# An antibody Fv against a BON domain-containing protein

A lone tryptophan, set in a helix, marks the binding site on this BON domain-containing protein from Bacteroidota. The binder is an antibody Fv. All complexes described here are models, and all binding outcomes are predictions drawn from them, not measurements.

Target: MKGKIKIKVLEHLDKKWMNCFEGMEISYEGNNTILSGDIKDEAHLHGILNQIRDLNLKIISLNPSEK

Starting Fv: VH: EVHLQQSGPELVKPGASVKMSCKTSGYTFDDAQMHWMKQSHGKSLEWIGGIVPAFGRTTYNQKFKVRATLTVGRSSSTAYMDLRSLTSEDSAVYYCVRYRYIGGKFSSVWGAGTTVTVSS VL: DIVLTQSPGSLTVSLGQRATISCRASESLTDYGDNLLHWYQQKPGQSPKLLIYRASNLEFGIPARFNGSGSGTDFALTINPVEADDVATYFCQQLLTQPKTFGGGTKLEIK

Predicted structure:
Amino acid sequence: MKGKIKIKVLEHLDKKWMNCFEGMEISYEGNNTILSGDIKDEAHLHGILNQIRDLNLKIISLNPSEK
Amino acid sequence: EVHLQQSGPELVKPGASVKMSCKTSGYTFDDAQMHWMKQSHGKSLEWIGGIVPAFGRTTYNQKFKVRATLTVGRSSSTAYMDLRSLTSEDSAVYYCVRYRYIGGKFSSVWGAGTTVTVSS
Amino acid sequence: DIVLTQSPGSLTVSLGQRATISCRASESLTDYGDNLLHWYQQKPGQSPKLLIYRASNLEFGIPARFNGSGSGTDFALTINPVEADDVATYFCQQLLTQPKTFGGGTKLEIK
């Protein structure tokens, strides 16, 4: 997967965590965190997802972003 | 070069606690996760837990959560594991392991291990 | 917990031959098109060393004679040709769910 995506995770992460997720910015939807950014290739995406898993965070959804 | 220097062997009695250390060099300590693994003699590996040094966030295997505490000294680039209420089943080699994701590539670097012997 | 079953428990091969080690997971390790399984080598008296990450990707500095394959619940590590330096125990590890779990290991020996 390549291009702009949003990853919704179950937990409110402090914005200081933004630098742990290569190329992603943090925003919120209720108590949940939205990681948004441009995915350069599949390896980039998997690195972000694996970082999320290692923090014991639950991925709610992964969706392409609209312009 | 990345190096993980683990503390020396421990010989302890049942019921004791140990606090082992993992001093790091050759990378930015805050930029990677530190994990701890247990290997009993002649057996496979068990994951104990992990810590992100920059934020102090921990995750634990529930099997160990009551008895294990992971901490860091960021100024000394050192990770610690405190393991309490030891029994003979805790006799093992304990490894610190640095996990890192760069451009999607996973990397792990292992210390040489700390041998803990719990004498009955 | 996800259980990883390695087979065989031990394996004896001749120099220059192919060795194949299996790792089977109790649940699929495929998630968002990624296979969350790693392979490690542990030589006698040493700590484990990463060989292959995410099922099929060779770690830097690992010879191309090591190959990882598989998806879902079935994974394999192939060593071809086997060299004397490959005497070790090999472990698979899954990172899909916590607790992170390991297979029981496969001891490789040269006859």
């Amino acid at each position: 997967m390549k291009g702009k995506i949003k990853i919704k995770v179950l937990e409110h992460l402090d914005k200081k965590w933004m630098n742990c997720f290569e190329g992603m910015e943090i925003s919120y939807e209720g108590n949940n965190t939205i990681l948004s950014g441009d995915i350069k290739d599949e390896a980039h995406l998997h690195g972000i997802l694996n970082q999320i898993r290692d923090l014991n965070l639950k991925i709610i959804s992964l969706n392409p972003s609209e312009k | 070069e990345v190096h993980l220097q683990q503390s020396g062997p421990e010989l302890v009695k049942p019921g004791a606690s140990v606090k082992m250390s993992c001093k790091t060099s050759g990378y930015t300590f805050d930029d990677a996760q530190m994990h701890w693994m247990k290997q009993s003699h002649g057996k496979s590996l068990e994951w104990i837990g992990g810590i992100v040094p920059a934020f102090g966030r921990t995750t634990y295997n529930q099997k160990f959560k009551v008895r294990a505490t992971l901490t860091v000294g960021r100024s000394s680039s050192t990770a610690y594991m405190d393991l309490r209420s030891l029994t003979s089943e805790d006799s093992a080699v304990y490894y610190c392991v640095r996990y890192r994701y760069i451009g999607g590539k996973f990397s792990s670097v292992w210390g040489a291990g700390t041998t803990v012997t719990v004498s009955s | 917990d996800i259980v990883l079953t390695q087979s065989p428990g031990s394996l004896t091969v001749s120099l220059g031959q192919r060795a194949t080690i299996s790792c089977r997971a109790s649940e699929s390790l495929t998630d968002y098109g990624d296979n969350l399984l790693h392979w490690y080598q542990q030589k006698p008296g040493q700590s484990p060393k990463l060989l292959i990450y995410r099922a099929s990707n060779l770690e830097f500095g690992i010879p191309a004679r090591f190959n990882g394959s598989g998806s879902g619940t079935d994974f394999a590590l192939t060593i071809n040709p086997v060299e004397a330096d490959d005497v070790a125990t090999y472990f698979c590890q899954q990172l899909l769910t916590q607790p992170k779990t390991f297979g029981g290991g496969t001891k490789l020996e040269i006859k």

Numbering runs sequentially along each chain rather than following an antibody scheme. Binder residues carry the label VH or VL, and unlabelled residues belong to the target.

Initially, CDR-H2 covers Trp17, while VH Gln33, VH Tyr101 and VL Lys100 converge on Asp54 in another helix. CDR-L1 meets His46, Leu49 and Arg53. Each variant is built on the current lead, the best design so far, and compared with it.

## 1. VH Val52Phe + VL Gly33Ser

With VH Val52Phe + VL Gly33Ser, the Fv is predicted to bind more tightly. In CDR-H2, valine reaches only Trp17, whereas phenylalanine extends to Asp54 and Leu55. The CDR-L1 serine, like the glycine before it, merely grazes His46. Broader packing is the likelier cause, although neither mutation is tested alone. Both are carried forward.

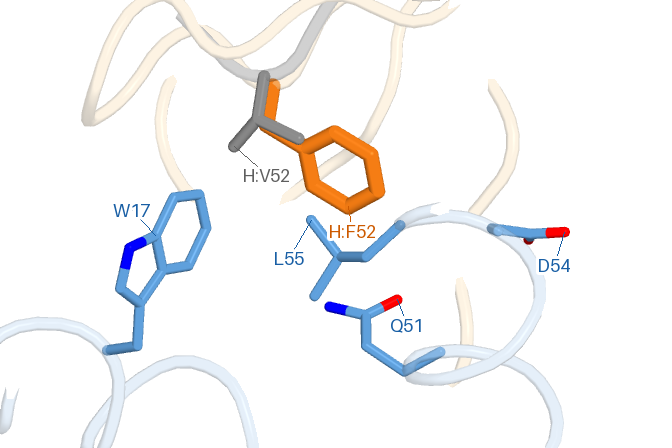
VH Val52Phe, with the old side chain gray, the new one orange, and target residues Trp17, Gln51, Asp54 and Leu55 blue. These views use one predicted model apiece and draw its polar contacts as dashes; the text counts only contacts that most of the models share.

## 2. VH Tyr101Leu + VL Ser33Phe

For VH Tyr101Leu + VL Ser33Phe, the predicted outcome is a large loss of affinity. The CDR-H3 tyrosine lies against Gly47 and Asn50 and hydrogen-bonds to Asp54. Leucine packs against Asn50 and Gln51 but has no hydroxyl to offer, and the new phenylalanine finds no stable partner. The missing bond may contribute, and the pair is dropped.

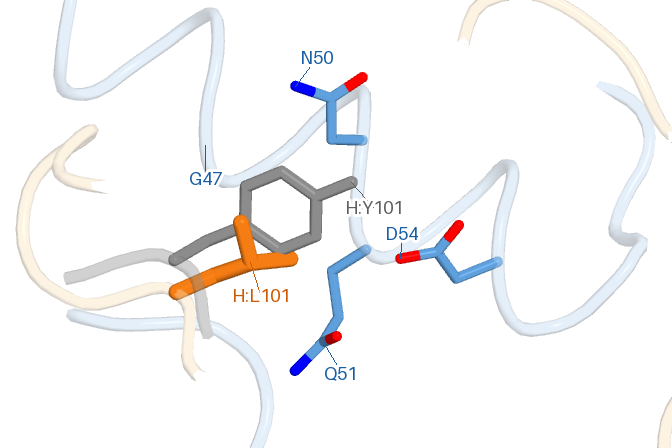
VH Tyr101Leu beside Gly47, Asn50, Gln51 and Asp54.

## 3. VH Phe55Pro

Should VH Phe55Pro be made, recognition of the target is expected to improve. Proline gives up the contact with Lys16 but keeps Trp17 and Cys20, and nearby VH Arg57 gains a hydrogen bond to the Asn56 backbone. The rigid ring may hold CDR-H2 in a favorable shape. This variant becomes the current lead.

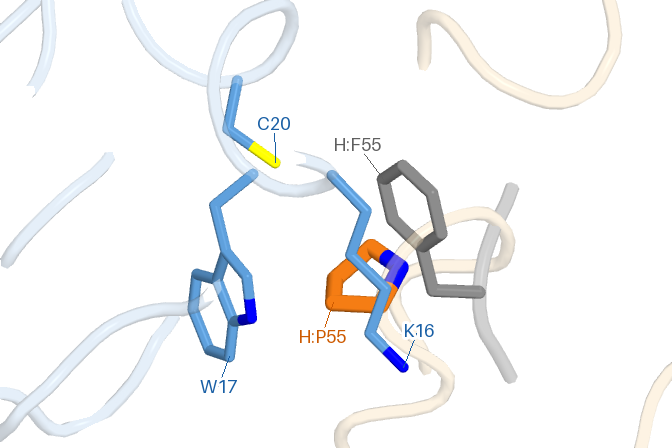
VH Phe55Pro with Lys16, Trp17 and Cys20.

## 4. VH Gly104Arg

The computed outcome for VH Gly104Arg, against the current lead, is a large loss. This CDR-H3 glycine skims Ala43, His44 and Gly47. Arginine touches Ala43 and forms a salt bridge with Asp41, but two hydrogen bonds disappear: VH Arg57 to Asn56 and VL Asp34 to Asn50. The added bulk may shift the whole Fv, and glycine stays.

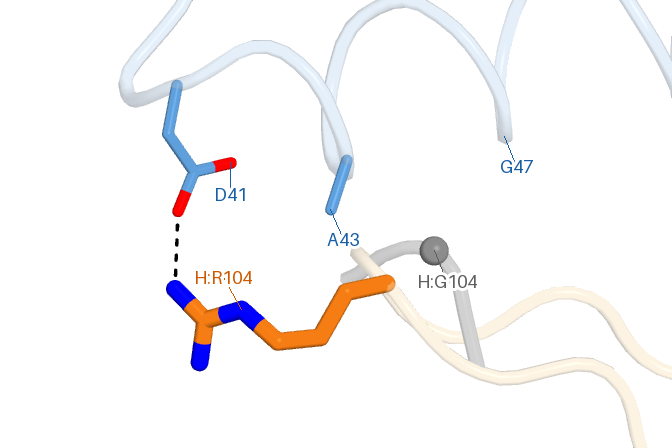
VH Gly104Arg near Asp41, Ala43 and Gly47.

## 5. VH Gly104Ile

When introduced into the current lead, VH Gly104Ile is predicted to impair binding severely. Isoleucine also rests on Ala43, yet the bond from VL Asp34 to Asn50 breaks again, and VL Gln98 stops packing against Asn56. Charged and nonpolar replacements fare alike, suggesting a need for glycine's small size or backbone freedom. The mutation is discarded.

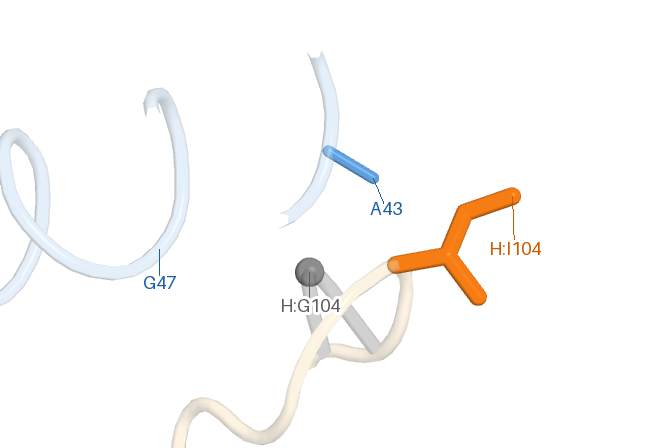
VH Gly104Ile near Ala43 and Gly47.

## 6. VL Asp31Leu + VL Tyr32Val

With VL Asp31Leu + VL Tyr32Val, the Fv is predicted to bind far more loosely. Leucine cannot replace the aspartate's salt bridge to Arg53. Valine loses the tyrosine's packing on Leu49 and Leu62 and only brushes His46. CDR-L1 thus surrenders a charge pair and a hydrophobic contact at once, so their costs cannot be separated. Neither mutation is kept.

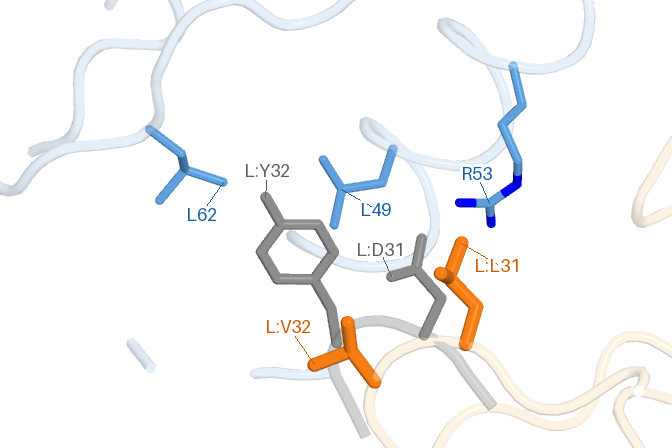
VL Asp31Leu + VL Tyr32Val with Leu49, Arg53 and Leu62.

## 7. VL Lys100His

For VL Lys100His, the prediction is essentially no change in affinity. The CDR-L3 lysine forms a salt bridge with Asp54, which histidine scarcely reaches. That bridge appears dispensable, perhaps because Asp54 has other polar partners. The current lead retains lysine.

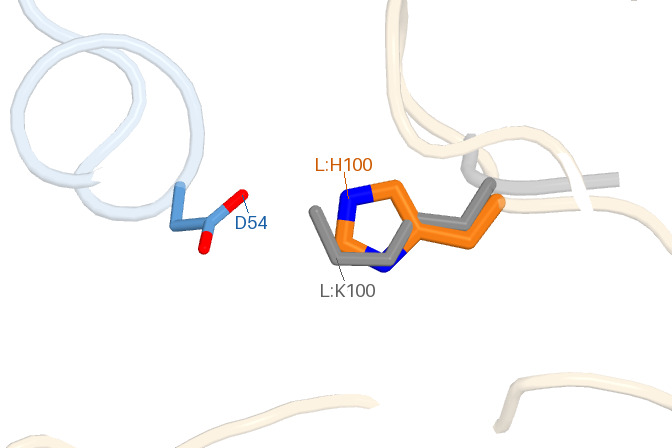
VL Lys100His beside Asp54.

## 8. VH Ile102Tyr

Should VH Ile102Tyr be made, modelled recognition improves. Isoleucine makes only glancing contact with Glu22, in a target loop, whereas tyrosine packs against it. A broad ring with a polar tip plausibly suits this acidic neighbor better than a branched hydrocarbon. The tyrosine joins the current lead.

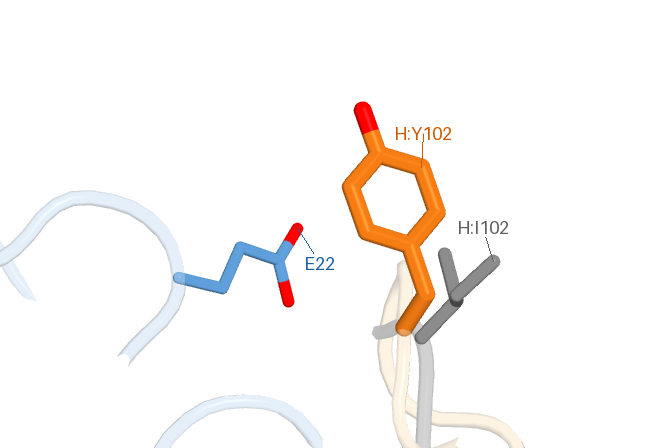
VH Ile102Tyr beside Glu22.

## 9. VL Lys100Thr

Relative to the current lead, VL Lys100Thr is a predicted loss. Threonine makes no lasting target contact, although VH Tyr101 gains packing on Asp54 and VL Leu96 on Arg53. Histidine also forfeits the salt bridge, without penalty, so the contacts do not readily explain this result. Lysine remains.

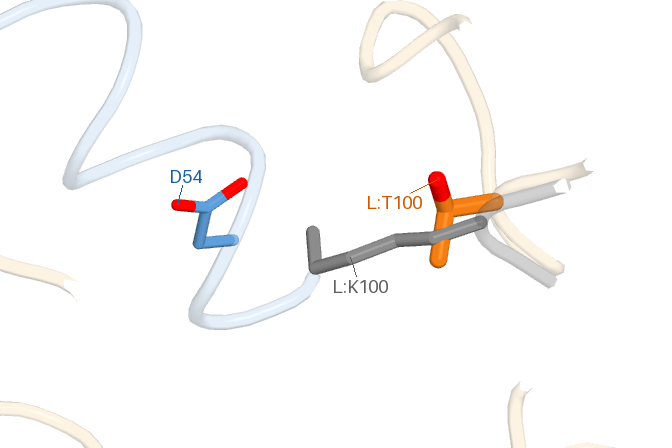
VL Lys100Thr near Asp54.

## 10. VH Ala54Gln + VH Arg57Met

Introduced together, VH Ala54Gln + VH Arg57Met greatly impair predicted binding. Arginine pairs with Glu11, packs on Trp17 and Leu55, and hydrogen-bonds to the backbone of Leu55 and Asn56. Methionine preserves only the Trp17 contact. Glutamine trades alanine's faint touch on Lys16 for equally faint ones on Trp17 and Cys20. Losing the arginine's network probably dominates, though this is not isolated, and both mutations are dropped.

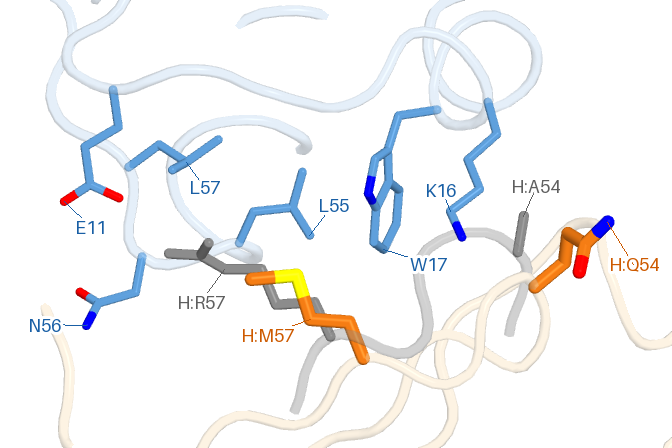
VH Ala54Gln + VH Arg57Met among Glu11, Lys16, Trp17, Leu55, Asn56 and Leu57.

## 11. VH Gln33Gly

With VH Gln33Gly, the Fv is expected to bind more loosely. The CDR-H1 glutamine hydrogen-bonds to Gln51 and Asp54, and glycine reaches neither. VH His35 picks up a bond to Asp54, but VH Tyr101 loses its own. The rearrangement apparently cannot replace an amide spanning two polar residues, so glutamine stays.

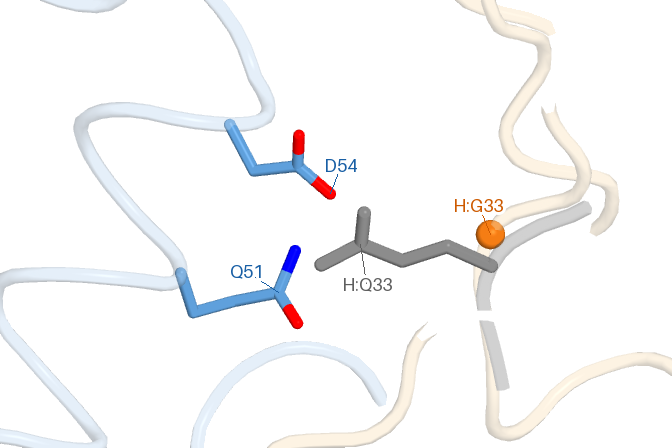
VH Gln33Gly with Gln51 and Asp54.

## 12. VH Pro55Lys + VH Thr59Glu

The predicted outcome of VH Pro55Lys + VH Thr59Glu is a loss of affinity. Lysine keeps Trp17 but exchanges Cys20 for the like-charged Lys16. Glutamate makes more contact than threonine, packing on Leu55 and Asn56 and hydrogen-bonding to the latter. However, VH Arg57 loses its bond to the Asn56 backbone. Removing proline may loosen the loop, though either mutation could be responsible. Neither is adopted.

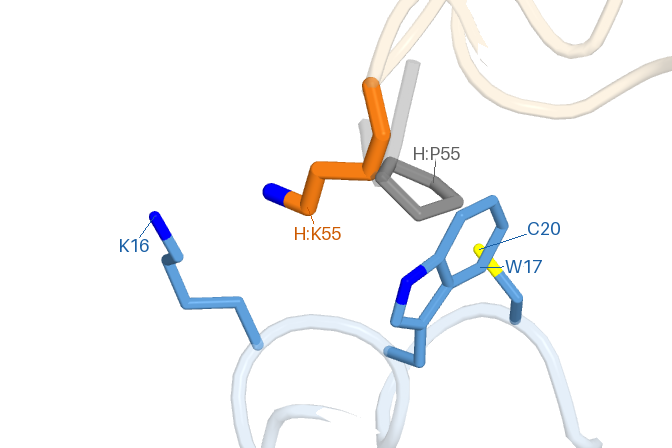
VH Pro55Lys with Lys16, Trp17 and Cys20.

## 13. VH Phe52Leu + VL Leu36Val

Should VH Phe52Leu + VL Leu36Val be made, recognition is predicted to improve. In the current lead, the phenylalanine rests on Asp54 and Leu55. Its replacement gathers Trp17, Cys20 and Leu55, a more hydrophobic set, while the CDR-L1 valine draws back from Arg53. VH Gln33 adds packing on Gln51 and Leu55, and VH Asp31 reaches Asn19. The Fv may seat more snugly, and both mutations advance with shared credit.

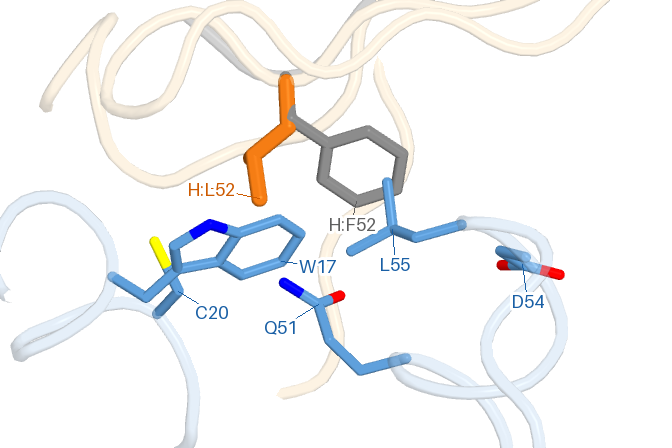
VH Phe52Leu among Trp17, Cys20, Gln51, Asp54 and Leu55.

## 14. VH Tyr101Val + VH Tyr102Phe

Against the current lead, VH Tyr101Val + VH Tyr102Phe is computed to be a large loss. VH Tyr101 spans Gly47, Asn50, Gln51 and Asp54, but valine retains only Gly47. Both VH Tyr101 and VH Gln33 lose their hydrogen bonds to Asp54. Phenylalanine still packs on Glu22, so suspicion falls mainly on the valine. Both tyrosines stay.

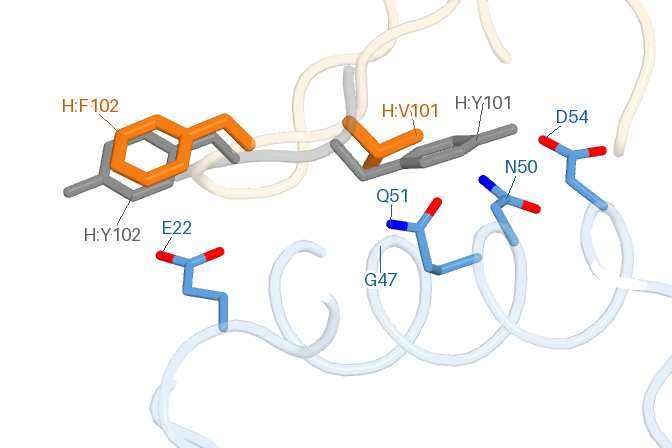
VH Tyr101Val + VH Tyr102Phe with Glu22, Gly47, Asn50, Gln51 and Asp54.

## 15. VH Asp31Glu + VL Lys100Ser

Introduced together, VH Asp31Glu + VL Lys100Ser have little effect on predicted binding. Glutamate preserves the CDR-H1 contact with Asn19, serine abandons Asp54, and VH Gln33 loses Gln51. The salt bridge again looks optional, unless the glutamate masks its loss. The current lead is unchanged.

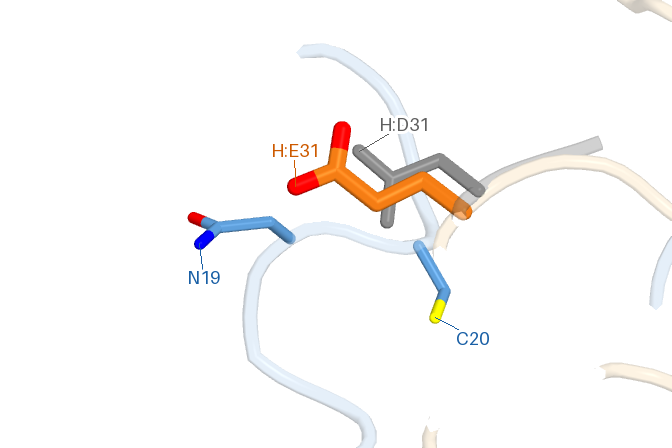
VH Asp31Glu beside Asn19 and Cys20.

## 16. VH Asp31Tyr + VH Gly104Val

With VH Asp31Tyr + VH Gly104Val, the Fv is predicted to bind more loosely. Tyrosine adds Cys20 to the Asn19 contact, and valine packs on Ala43. VH Gln33 loses Gln51, but it also does so in the preceding, neutral variant. Earlier replacements of VH Gly104 make the valine the likelier liability. The pair is not retained.

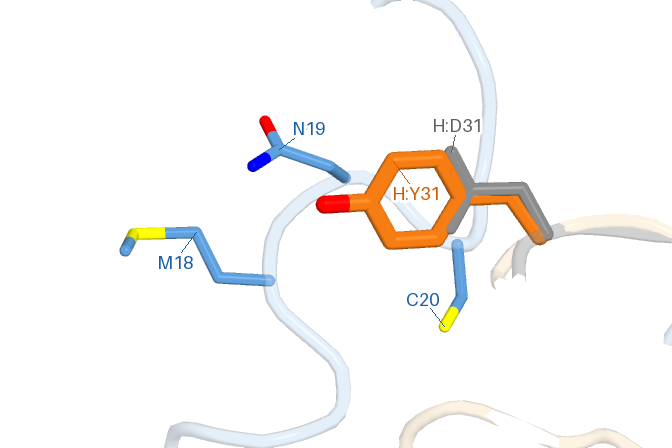
VH Asp31Tyr beside Met18, Asn19 and Cys20.

## The final design

Variant 13 is the best overall, with a confidently modelled interface and far better predicted binding than the starting Fv. It carries VH Val52Leu + VH Phe55Pro + VH Ile102Tyr + VL Gly33Ser + VL Leu36Val.

Final Fv: VH: EVHLQQSGPELVKPGASVKMSCKTSGYTFDDAQMHWMKQSHGKSLEWIGGILPAPGRTTYNQKFKVRATLTVGRSSSTAYMDLRSLTSEDSAVYYCVRYRYYGGKFSSVWGAGTTVTVSS VL: DIVLTQSPGSLTVSLGQRATISCRASESLTDYSDNVLHWYQQKPGQSPKLLIYRASNLEFGIPARFNGSGSGTDFALTINPVEADDVATYFCQQLLTQPKTFGGGTKLEIK

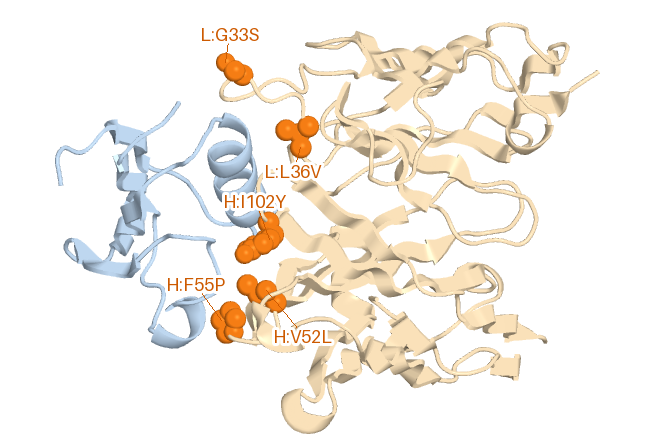
The final complex, with the target pale blue, the Fv pale orange, and side chains that differ from the start as orange spheres.

## What the target asks of a binder

Over Trp17, Cys20 and Leu55, the predictions favor compact nonpolar side chains, here VH Leu52 and VH Pro55. Alongside them, VH Arg57 joins Glu11 to the backbone of Leu55 and Asn56. Around Gln51 and Asp54, they favor hydrogen-bond donors that also pack, namely VH Gln33 and VH Tyr101. VL Lys100 is a reasonable but less essential partner for Asp54. Glu22 is best met by an aromatic ring at VH 102, Arg53 by an acid at VL 31, and Leu49 by a tyrosine at VL 32, though the last two are tested only together.

The models argue against adding a side chain at VH 104 and against aliphatic replacements for the polar anchors. Extra contacts are no guarantee of better predicted binding when established hydrogen bonds are lost elsewhere.